Edits to a nanobody against a DUF7716 domain protein

The target is a DUF7716 domain-containing protein from Pseudomonas xanthosomatis. The site spans helices, strands and loops, and mixes many acidic side chains with several aromatic ones. The binder is a 117-residue nanobody, numbered sequentially rather than by an antibody scheme. All structures and binding effects described here are computed, and none is measured.

Target sequence: MPEFTRISLREALTNVETLDGDHSLYLPQNIALWTAHCLAIVEDPDAFEDYDAWDNPCEMAAIGYRYVLQCDDLISISEHLRETHPAPTYEQLFEAFIFYFENDAFI

Starting binder sequence: QVQLVESGGGLVQPGGSLRLSCAASRSIADMRRTGWYRQAPGKERESVASHFRDGYINYADSVKGRFTISRDNAKNTVYLQMNSLKPEDTAVYYCTTRAPRSARRSWGQGTQVTVSS

Computed backbone of the complex, before any changes:
């Protein structure tokens, strides 16, 4: 298996400015596992050659992960939230992240 | 996958303006995000402007107040109006779009913008 960059979901959402905006975020397919400690994979989507019928990279699907969002989306979610919450908590960031993921809209 | 074709690039003097267009092969109204990235020689690609499905718009700090993104859903076209251009805006500009829940991005071929003093 290629070695992938892994960071906790907490780190990804609280430190979005450290992420390469062209990279994508991958998480376990089971959304119940998306806890603060959950290890997210951050990787350039152009590094993947094969995609499955659900438009996930086959390498991610093979380890039980799925595409979630582009890192530039995470940066934008944080920027939008900070317009009303200048020092957001992790819980507020996670809520905004889930809302965007589920609704294709900002909270 | 959407095919994207950029146009409107060229050579312009500092302080000048250009309007970039990006024609999509199908509807962009349902795309999660449509926007513009740029890449200068020897630099990493960076986001310039994004138009989100819900109407939210985001700009890079370096272009705020000078660049305006817009879209015309009837024409499946996204625009980038670039005013007060500076030499540091010199780059290849790429149009991109992303469907909801898709790991794949659609990219145009790029259009060169050169701001020469």
């Amino acid at each position: 298996m290629p070695e992938f960059t892994r960071i906790s979901l907490r780190e990804a959402l609280t430190n979005v400015e450290t992420l390469d905006g062209d990279h994508s975020l991958y998480l376990p397919q089971n959304i119940a596992l998306w806890t603060a400690h959950c290890l997210a994979i951050v990787e350039d989507p152009d590094a993947f050659e094969d995609y499955d019928a659900w438009d996930n990279p086959c390498e991610m699907a093979a380890i039980g992960y799925r595409y979630v969002l582009q890192c530039d989306d995470l940066i934008s979610i944080s920027e939008h939230l900070r317009e009303t919450h200048p020092a957001p908590t992790y819980e507020q960031l996670f809520e905004a992240f889930i809302f965007y993921f589920e609704n294709d809209a900002f909270i | 996958q959407v095919q994207l074709v950029e146009s409107g690039g060229g050579l312009v003097q500092p302080g000048g303006s250009l309007r970039l267009s990006c024609a999509a092969s199908r509807s962009i109204a349902d795309m999660r995000r449509t926007g513009w990235y740029r890449q200068a020689p020897g630099k990493e690609r960076e986001s310039v402007a994004s138009h989100f499905r819900d109407g939210y718009i985001n700009y890079a700090d370096s272009v705020k107040g000078r660049f305006t993104i817009s879209r015309d859903n009837a024409k499946n076209t996204v625009y980038l109006q670039m005013n007060s251009l500076k030499p540091e805006d010199t780059a290849v500009y790429y149009c991109t779009t992303r469907a909801p829940r898709s790991a794949r991005r659609s990219w145009g071929q790029g259009t060169q913008v050169t701001v020469s003093s």

Each step edits the reference, meaning the best design so far, and is compared with it. Edited residues always belong to the binder.

Step 1. The edit is alanine 103 to tryptophan, in CDR3. The alanine rests against target Tyr51, Pro57 and Tyr67 and shares a backbone hydrogen bond with Asp55. In this binder, the edit is predicted to boost binding greatly, and it is carried forward. The tryptophan still meets target Tyr51, Tyr67 and the Asp55 backbone, and also reaches Pro45 and Gln70. Its broad ring probably covers a partly aromatic surface that a methyl group leaves bare.

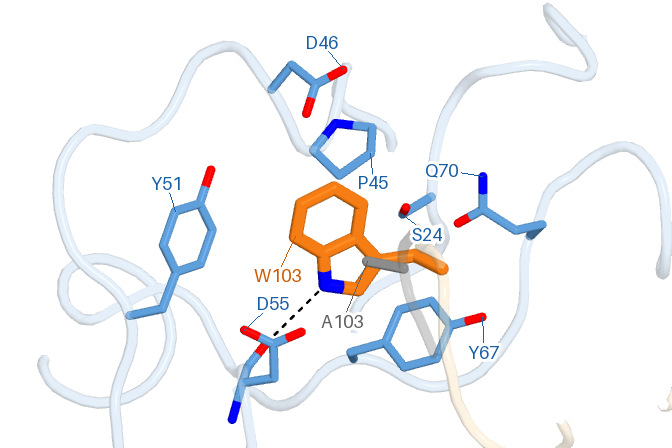
Alanine 103 (gray, overlaid on the new pose) to tryptophan (orange), with target Pro45, Tyr51, Asp55, Tyr67 and Gln70 in blue. Throughout, dashed lines are the polar contacts of just the one model drawn; the text goes by what most predictions agree on, which may be fewer bonds.

Step 2. The edit is arginine 32 to glutamine, in CDR1. The arginine lies against target Tyr100 and forms a salt bridge with Asp104. For this variant, we would expect binding to be stronger than the reference's, and it becomes the new reference. The glutamine hydrogen-bonds to target Tyr100 and the Asp104 backbone, while binder Arg101 gains a salt bridge to Asp104. A shorter, neutral amide may both fit better and free that carboxylate for Arg101.

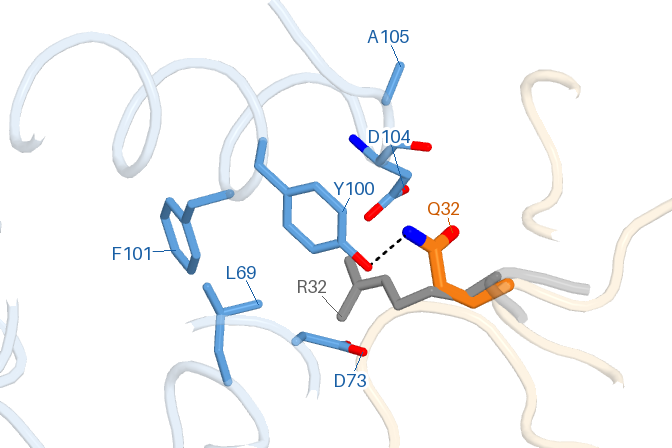
Arginine 32 to glutamine, with target Tyr100, Phe101 and Asp104.

Step 3. The edit is arginine 101 to leucine, in CDR3. The arginine pairs with target Asp104 and hydrogen-bonds to the backbone of Phe101 and Glu102. Applied to this binder, the edit yields a much looser predicted complex and is dropped. Leucine only grazes target Tyr67 and Asp104, probably because a hydrocarbon side chain offers neither charge nor hydrogen-bond donors.

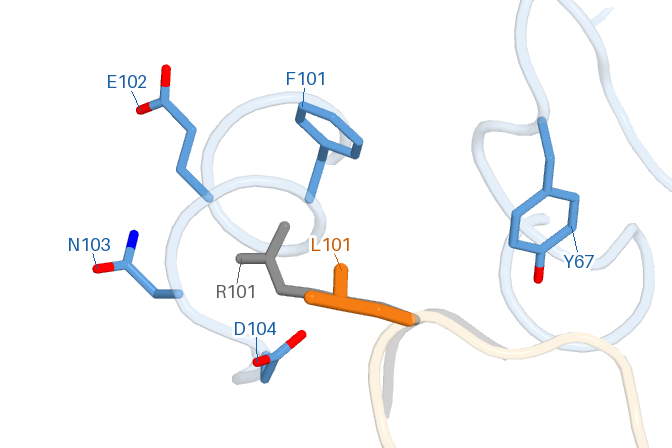
Arginine 101 to leucine, with target Tyr67, Phe101, Glu102 and Asp104.

Step 4. The edits are arginine 53 to proline and tyrosine 56 to asparagine, both in CDR2. The arginine skims target Asn103 and Asp104; the tyrosine lies against His80, Glu83 and Phe106 and hydrogen-bonds to Glu83. With these edits, the modelled complex seems far more loosely bound, and both are discarded. The variant cannot be placed reliably on the target. Proline may distort the loop, or the lost ring may matter, but the effects cannot be separated.

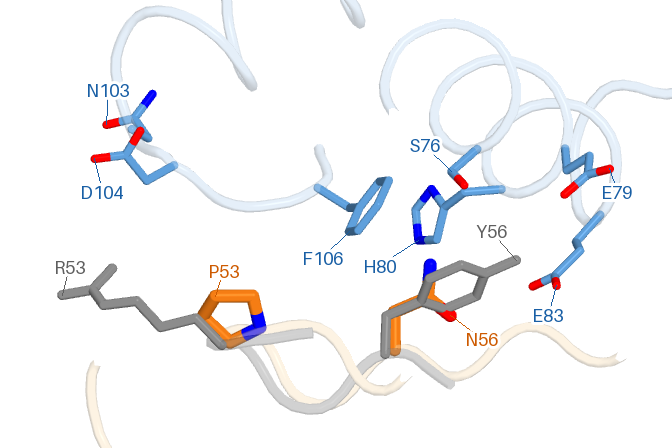
Arginine 53 to proline and tyrosine 56 to asparagine, overlaid on the earlier pose, with target His80, Glu83, Asp104 and Phe106.

Step 5. The edits are arginine 53 to histidine and serine 102 to arginine. Both original residues make only glancing contact, the arginine with target Asn103 and Asp104, the serine with Tyr67 and Gln70. With this pair, predicted binding gets worse, so the reference stands. The histidine remains peripheral, while the new arginine meets target Trp54, Asp55 and Tyr67. However, binder Gln32 and Tyr37 lose hydrogen bonds to target Asp104 and Asp72, respectively, which may outweigh those gains.

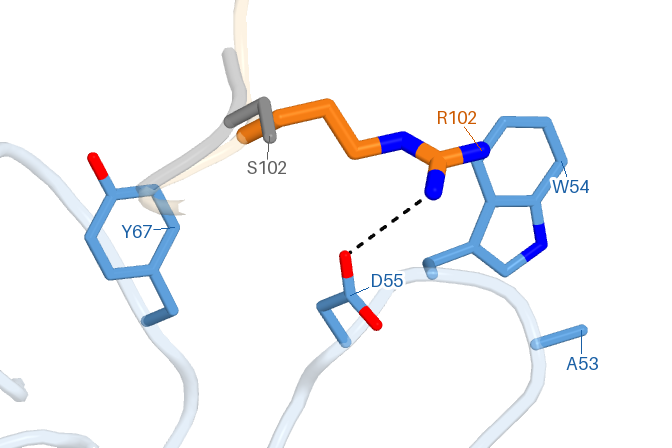
Serine 102 to arginine, with target Trp54, Asp55 and Tyr67.

Step 6. The edits are arginine 101 to tyrosine and arginine 105 to threonine. The first arginine grips the target's Phe101 to Asp104 segment, and the second pairs with Asp72. In this binder, the edits are predicted to reduce binding, and neither is kept. The tyrosine only brushes that segment, and the threonine makes no lasting contact. Removing two positive charges from an acidic site is a plausible cause.

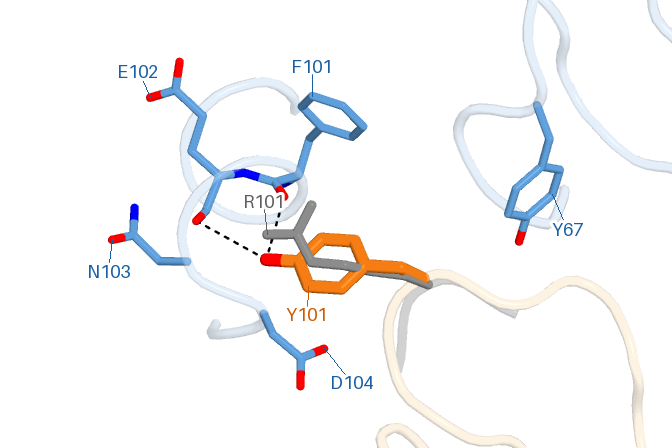
Arginine 101 to tyrosine, with target Tyr67, Phe101, Glu102 and Asp104.

Step 7. The edits are arginine 101 to threonine and arginine 105 to histidine, replacing the same partners of target Asp104 and Asp72. For this variant, we would expect binding to be weaker than the reference's, and it is set aside. Both new residues sit at the edge of contact. Threonine is short and histidine mostly uncharged, so they probably cannot replace the salt bridges, though their separate costs are unknown.

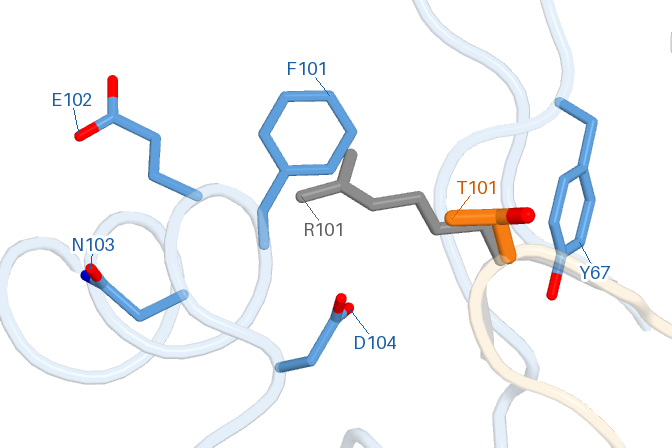
Arginine 101 to threonine, with target Tyr67, Phe101, Glu102 and Asp104.

Step 8. The edits are phenylalanine 52 to tyrosine and asparagine 58 to threonine, in CDR2. The phenylalanine rests on target Ser76 and Phe106, and the asparagine hydrogen-bonds to Glu79. Applied together, they yield a tighter predicted binder, which becomes the reference. The tyrosine keeps the ring contacts, adds target Tyr100 and hydrogen-bonds to Asp73 and Ser76, which binder Arg33 lets go. The threonine gives up the Glu79 bond. The added hydroxyl at 52 may suit this mixed polar and aromatic patch, but neither edit is tested alone.

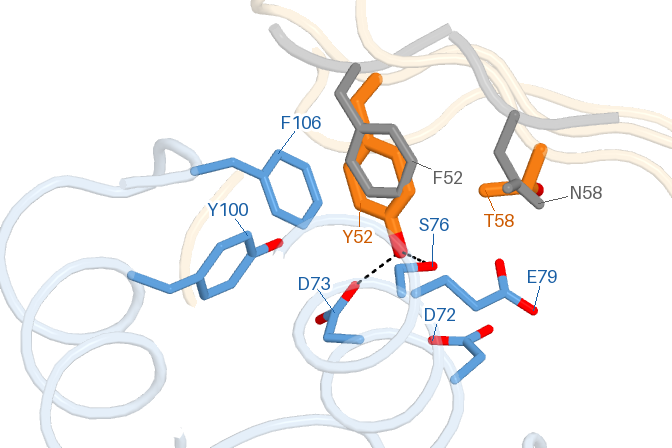
Phenylalanine 52 to tyrosine and asparagine 58 to threonine, with target Asp73, Ser76, Glu79, Tyr100 and Phe106.

Step 9. The edit is serine 102 to glutamate, where the serine just brushes target Tyr67. With this edit, the modelled complex seems about as tightly bound, and the serine stays. The glutamate is equally peripheral, which may explain why an acidic target tolerates its charge.

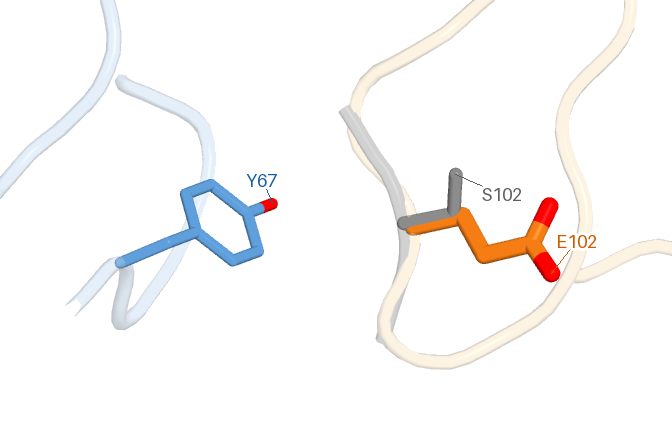
Serine 102 to glutamate, with target Tyr67.

Step 10. The edit is arginine 101 to leucine, now in the updated reference, where the arginine still holds target Phe101, Glu102 and Asp104. Predicted binding gets worse, and the edit is not kept. Leucine again makes only faint contact. A salt bridge regained between binder Arg33 and target Asp73 apparently does not make up the loss.

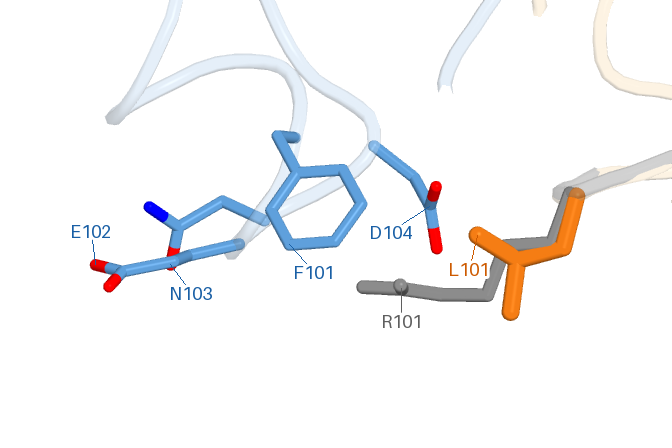
Arginine 101 to leucine, with target Phe101, Glu102, Asn103 and Asp104.

Step 11. The edit is glutamine 32 to arginine, restoring the starting residue. The glutamine hydrogen-bonds to target Tyr100 and the Asp104 backbone. In this binder, the reversal is predicted to reduce binding, so glutamine stays. The arginine pairs with target Asp104, and binder Arg101 loses its own salt bridge there. This mirrors step 2 and suggests that the two arginines compete for one carboxylate.

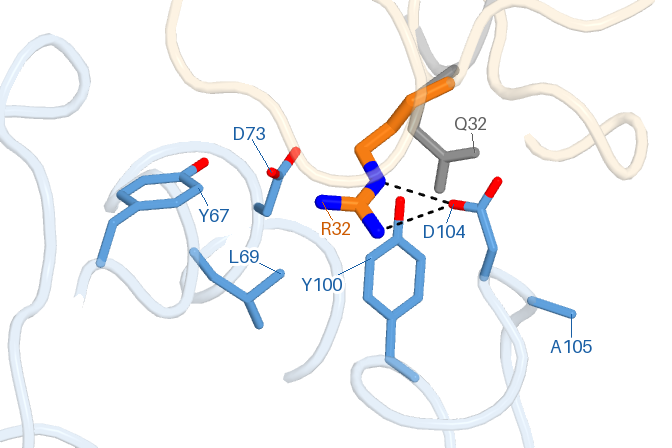
Glutamine 32 to arginine, with target Tyr100, Asp104 and Ala105.

Step 12. The edit is arginine 33 to lysine, in CDR1. The arginine lies against target Asp72 in a salt bridge. For this variant, we would expect binding on par with the reference's, and the arginine is retained. Lysine preserves the salt bridge, suggesting that either positive side chain serves here.

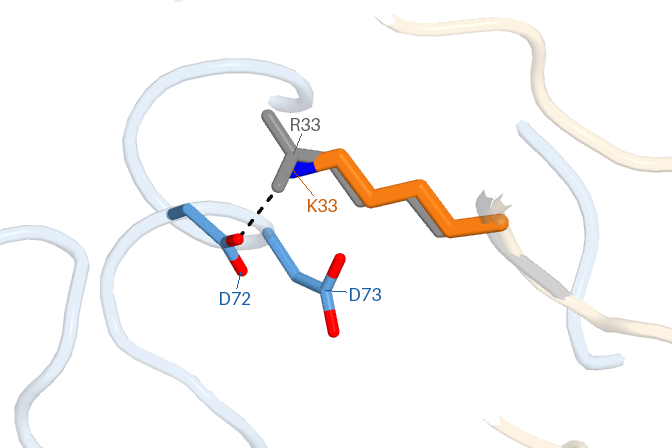
Arginine 33 to lysine, with target Asp72 and Asp73.

Step 13. The edits are threonine 58 to asparagine and tryptophan 103 to proline. The threonine skims target Ser76 and Glu79; the tryptophan covers Pro45, Tyr51, Tyr67 and Gln70 and bonds to the Asp55 backbone. Together, the edits yield a looser predicted complex and are dropped. The asparagine recovers its bond to target Glu79, but the proline misses Pro45, Gln70 and the backbone bond. Like charges also approach, including binder Arg101 and target Arg66. Losing the large ring is a likely contributor, consistent with step 1.

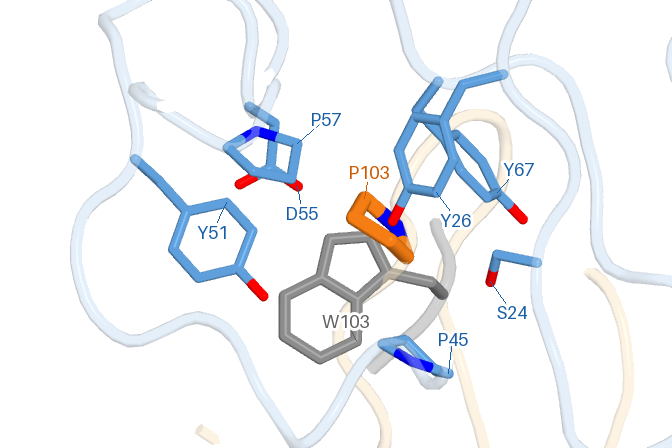
Tryptophan 103 to proline, with target Pro45, Tyr51, Asp55 and Tyr67.

Step 14. The edit is glutamine 32 to tyrosine, replacing the amide that bonds to target Tyr100 and Asp104. With this edit, the modelled complex seems far more loosely bound, and the glutamine remains. No dependable binding geometry emerges. A rigid ring may be too bulky for this spot, but no contacts are available to confirm that.

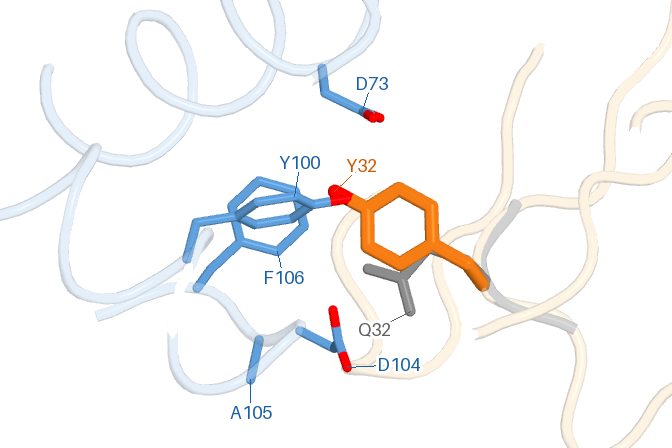
Glutamine 32 to tyrosine, overlaid on the earlier pose, with target Asp73, Tyr100, Asp104 and Phe106.

Step 15. The edit is proline 100 to lysine, in CDR3, where the proline makes scant contact with target Asp104. Predicted binding stays about where it was, and the reference is unchanged. The lysine leans on target Asp104 without forming a salt bridge, so its charge probably adds little.

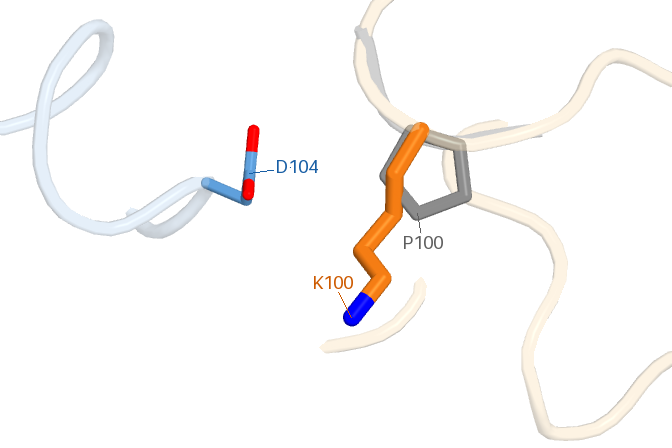
Proline 100 to lysine, with target Asp104.

Step 16. The edit is arginine 104 to lysine. The arginine rests against target Asp55 and forms a salt bridge with it. In this binder, the edit is predicted to reduce binding sharply, and it is discarded. The variant's placement on the target is uncertain. Since the charge is preserved, arginine's reach or its flat, multi-donor head group may be what matters.

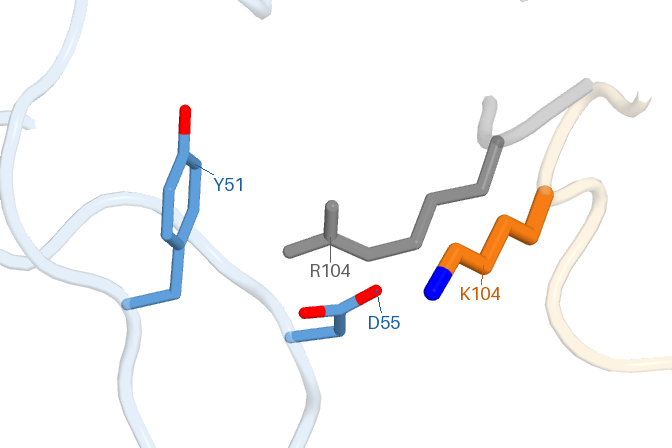
Arginine 104 to lysine, overlaid on the earlier pose, with target Tyr51 and Asp55.

Step 17. The edit is tyrosine 56 to phenylalanine. The tyrosine lies on target His80 and Phe106 and hydrogen-bonds to Glu83 and the His80 backbone. For this variant, we would expect binding comparable to the reference's, and the tyrosine stays. Phenylalanine loses both bonds but keeps the ring contacts and adds target Ser76 and Glu79. The ring therefore seems more important than the hydroxyl.

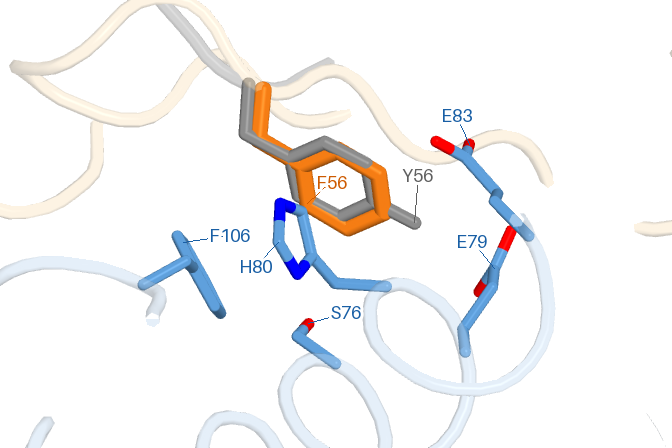
Tyrosine 56 to phenylalanine, with target Ser76, Glu79, His80, Glu83 and Phe106.

Step 18. The edits are arginine 101 to tyrosine and arginine 104 to phenylalanine. These arginines pair with target Asp104 and Asp55, respectively. Applied to this binder, the edits yield a looser predicted complex and are not kept. The tyrosine retains a bond to the target Phe101 backbone, while the phenylalanine finds no stable partner. Neutral rings probably cannot compensate for the lost salt bridges.

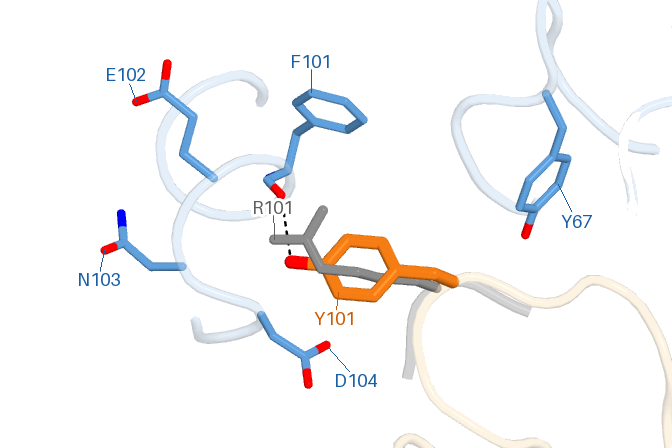
Arginine 101 to tyrosine, with target Tyr67, Phe101, Glu102 and Asp104.

The best design overall is the one from step 8, which carries Gln32, Tyr52, Thr58 and Trp103. It is predicted to bind far better than the starting binder, and its interface is modelled with confidence.

Final binder sequence: QVQLVESGGGLVQPGGSLRLSCAASRSIADMQRTGWYRQAPGKERESVASHYRDGYITYADSVKGRFTISRDNAKNTVYLQMNSLKPEDTAVYYCTTRAPRSWRRSWGQGTQVTVSS

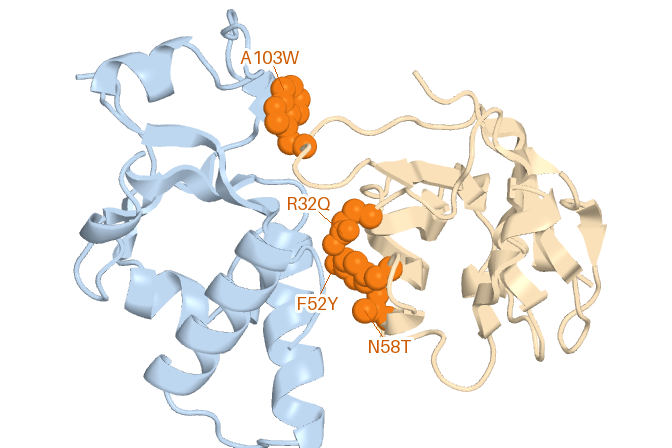
The final complex, with the target in pale blue, the binder in pale orange and the side chains that differ from the start as orange spheres.

Against this target, the predictions favor aromatic rings on the aromatic patches and well-placed positive charges at the aspartates. Binder position 103 prefers tryptophan, spread over target Pro45, Tyr51, Tyr67 and Gln70. Position 56 accepts tyrosine or phenylalanine against target His80 and Phe106. Tyrosine at 52, tested only with threonine at 58, combines ring contacts with hydrogen bonds to target Asp73 and Ser76.

Arginine is favored at binder position 101, facing target Asp104 and the nearby backbone, and at 104, facing Asp55. Position 33 takes arginine or lysine opposite target Asp72. Binder Arg98 pairs with target Asp72 and Asp73, and Arg105 with Asp22, though neither is edited alone. Position 32 does best with the neutral amide of glutamine.

The predictions argue against uncharged residues at binder position 101, even the conservative lysine at 104, and arginine or tyrosine at 32. They also give no advantage to extra charge at the peripheral positions 100 and 102.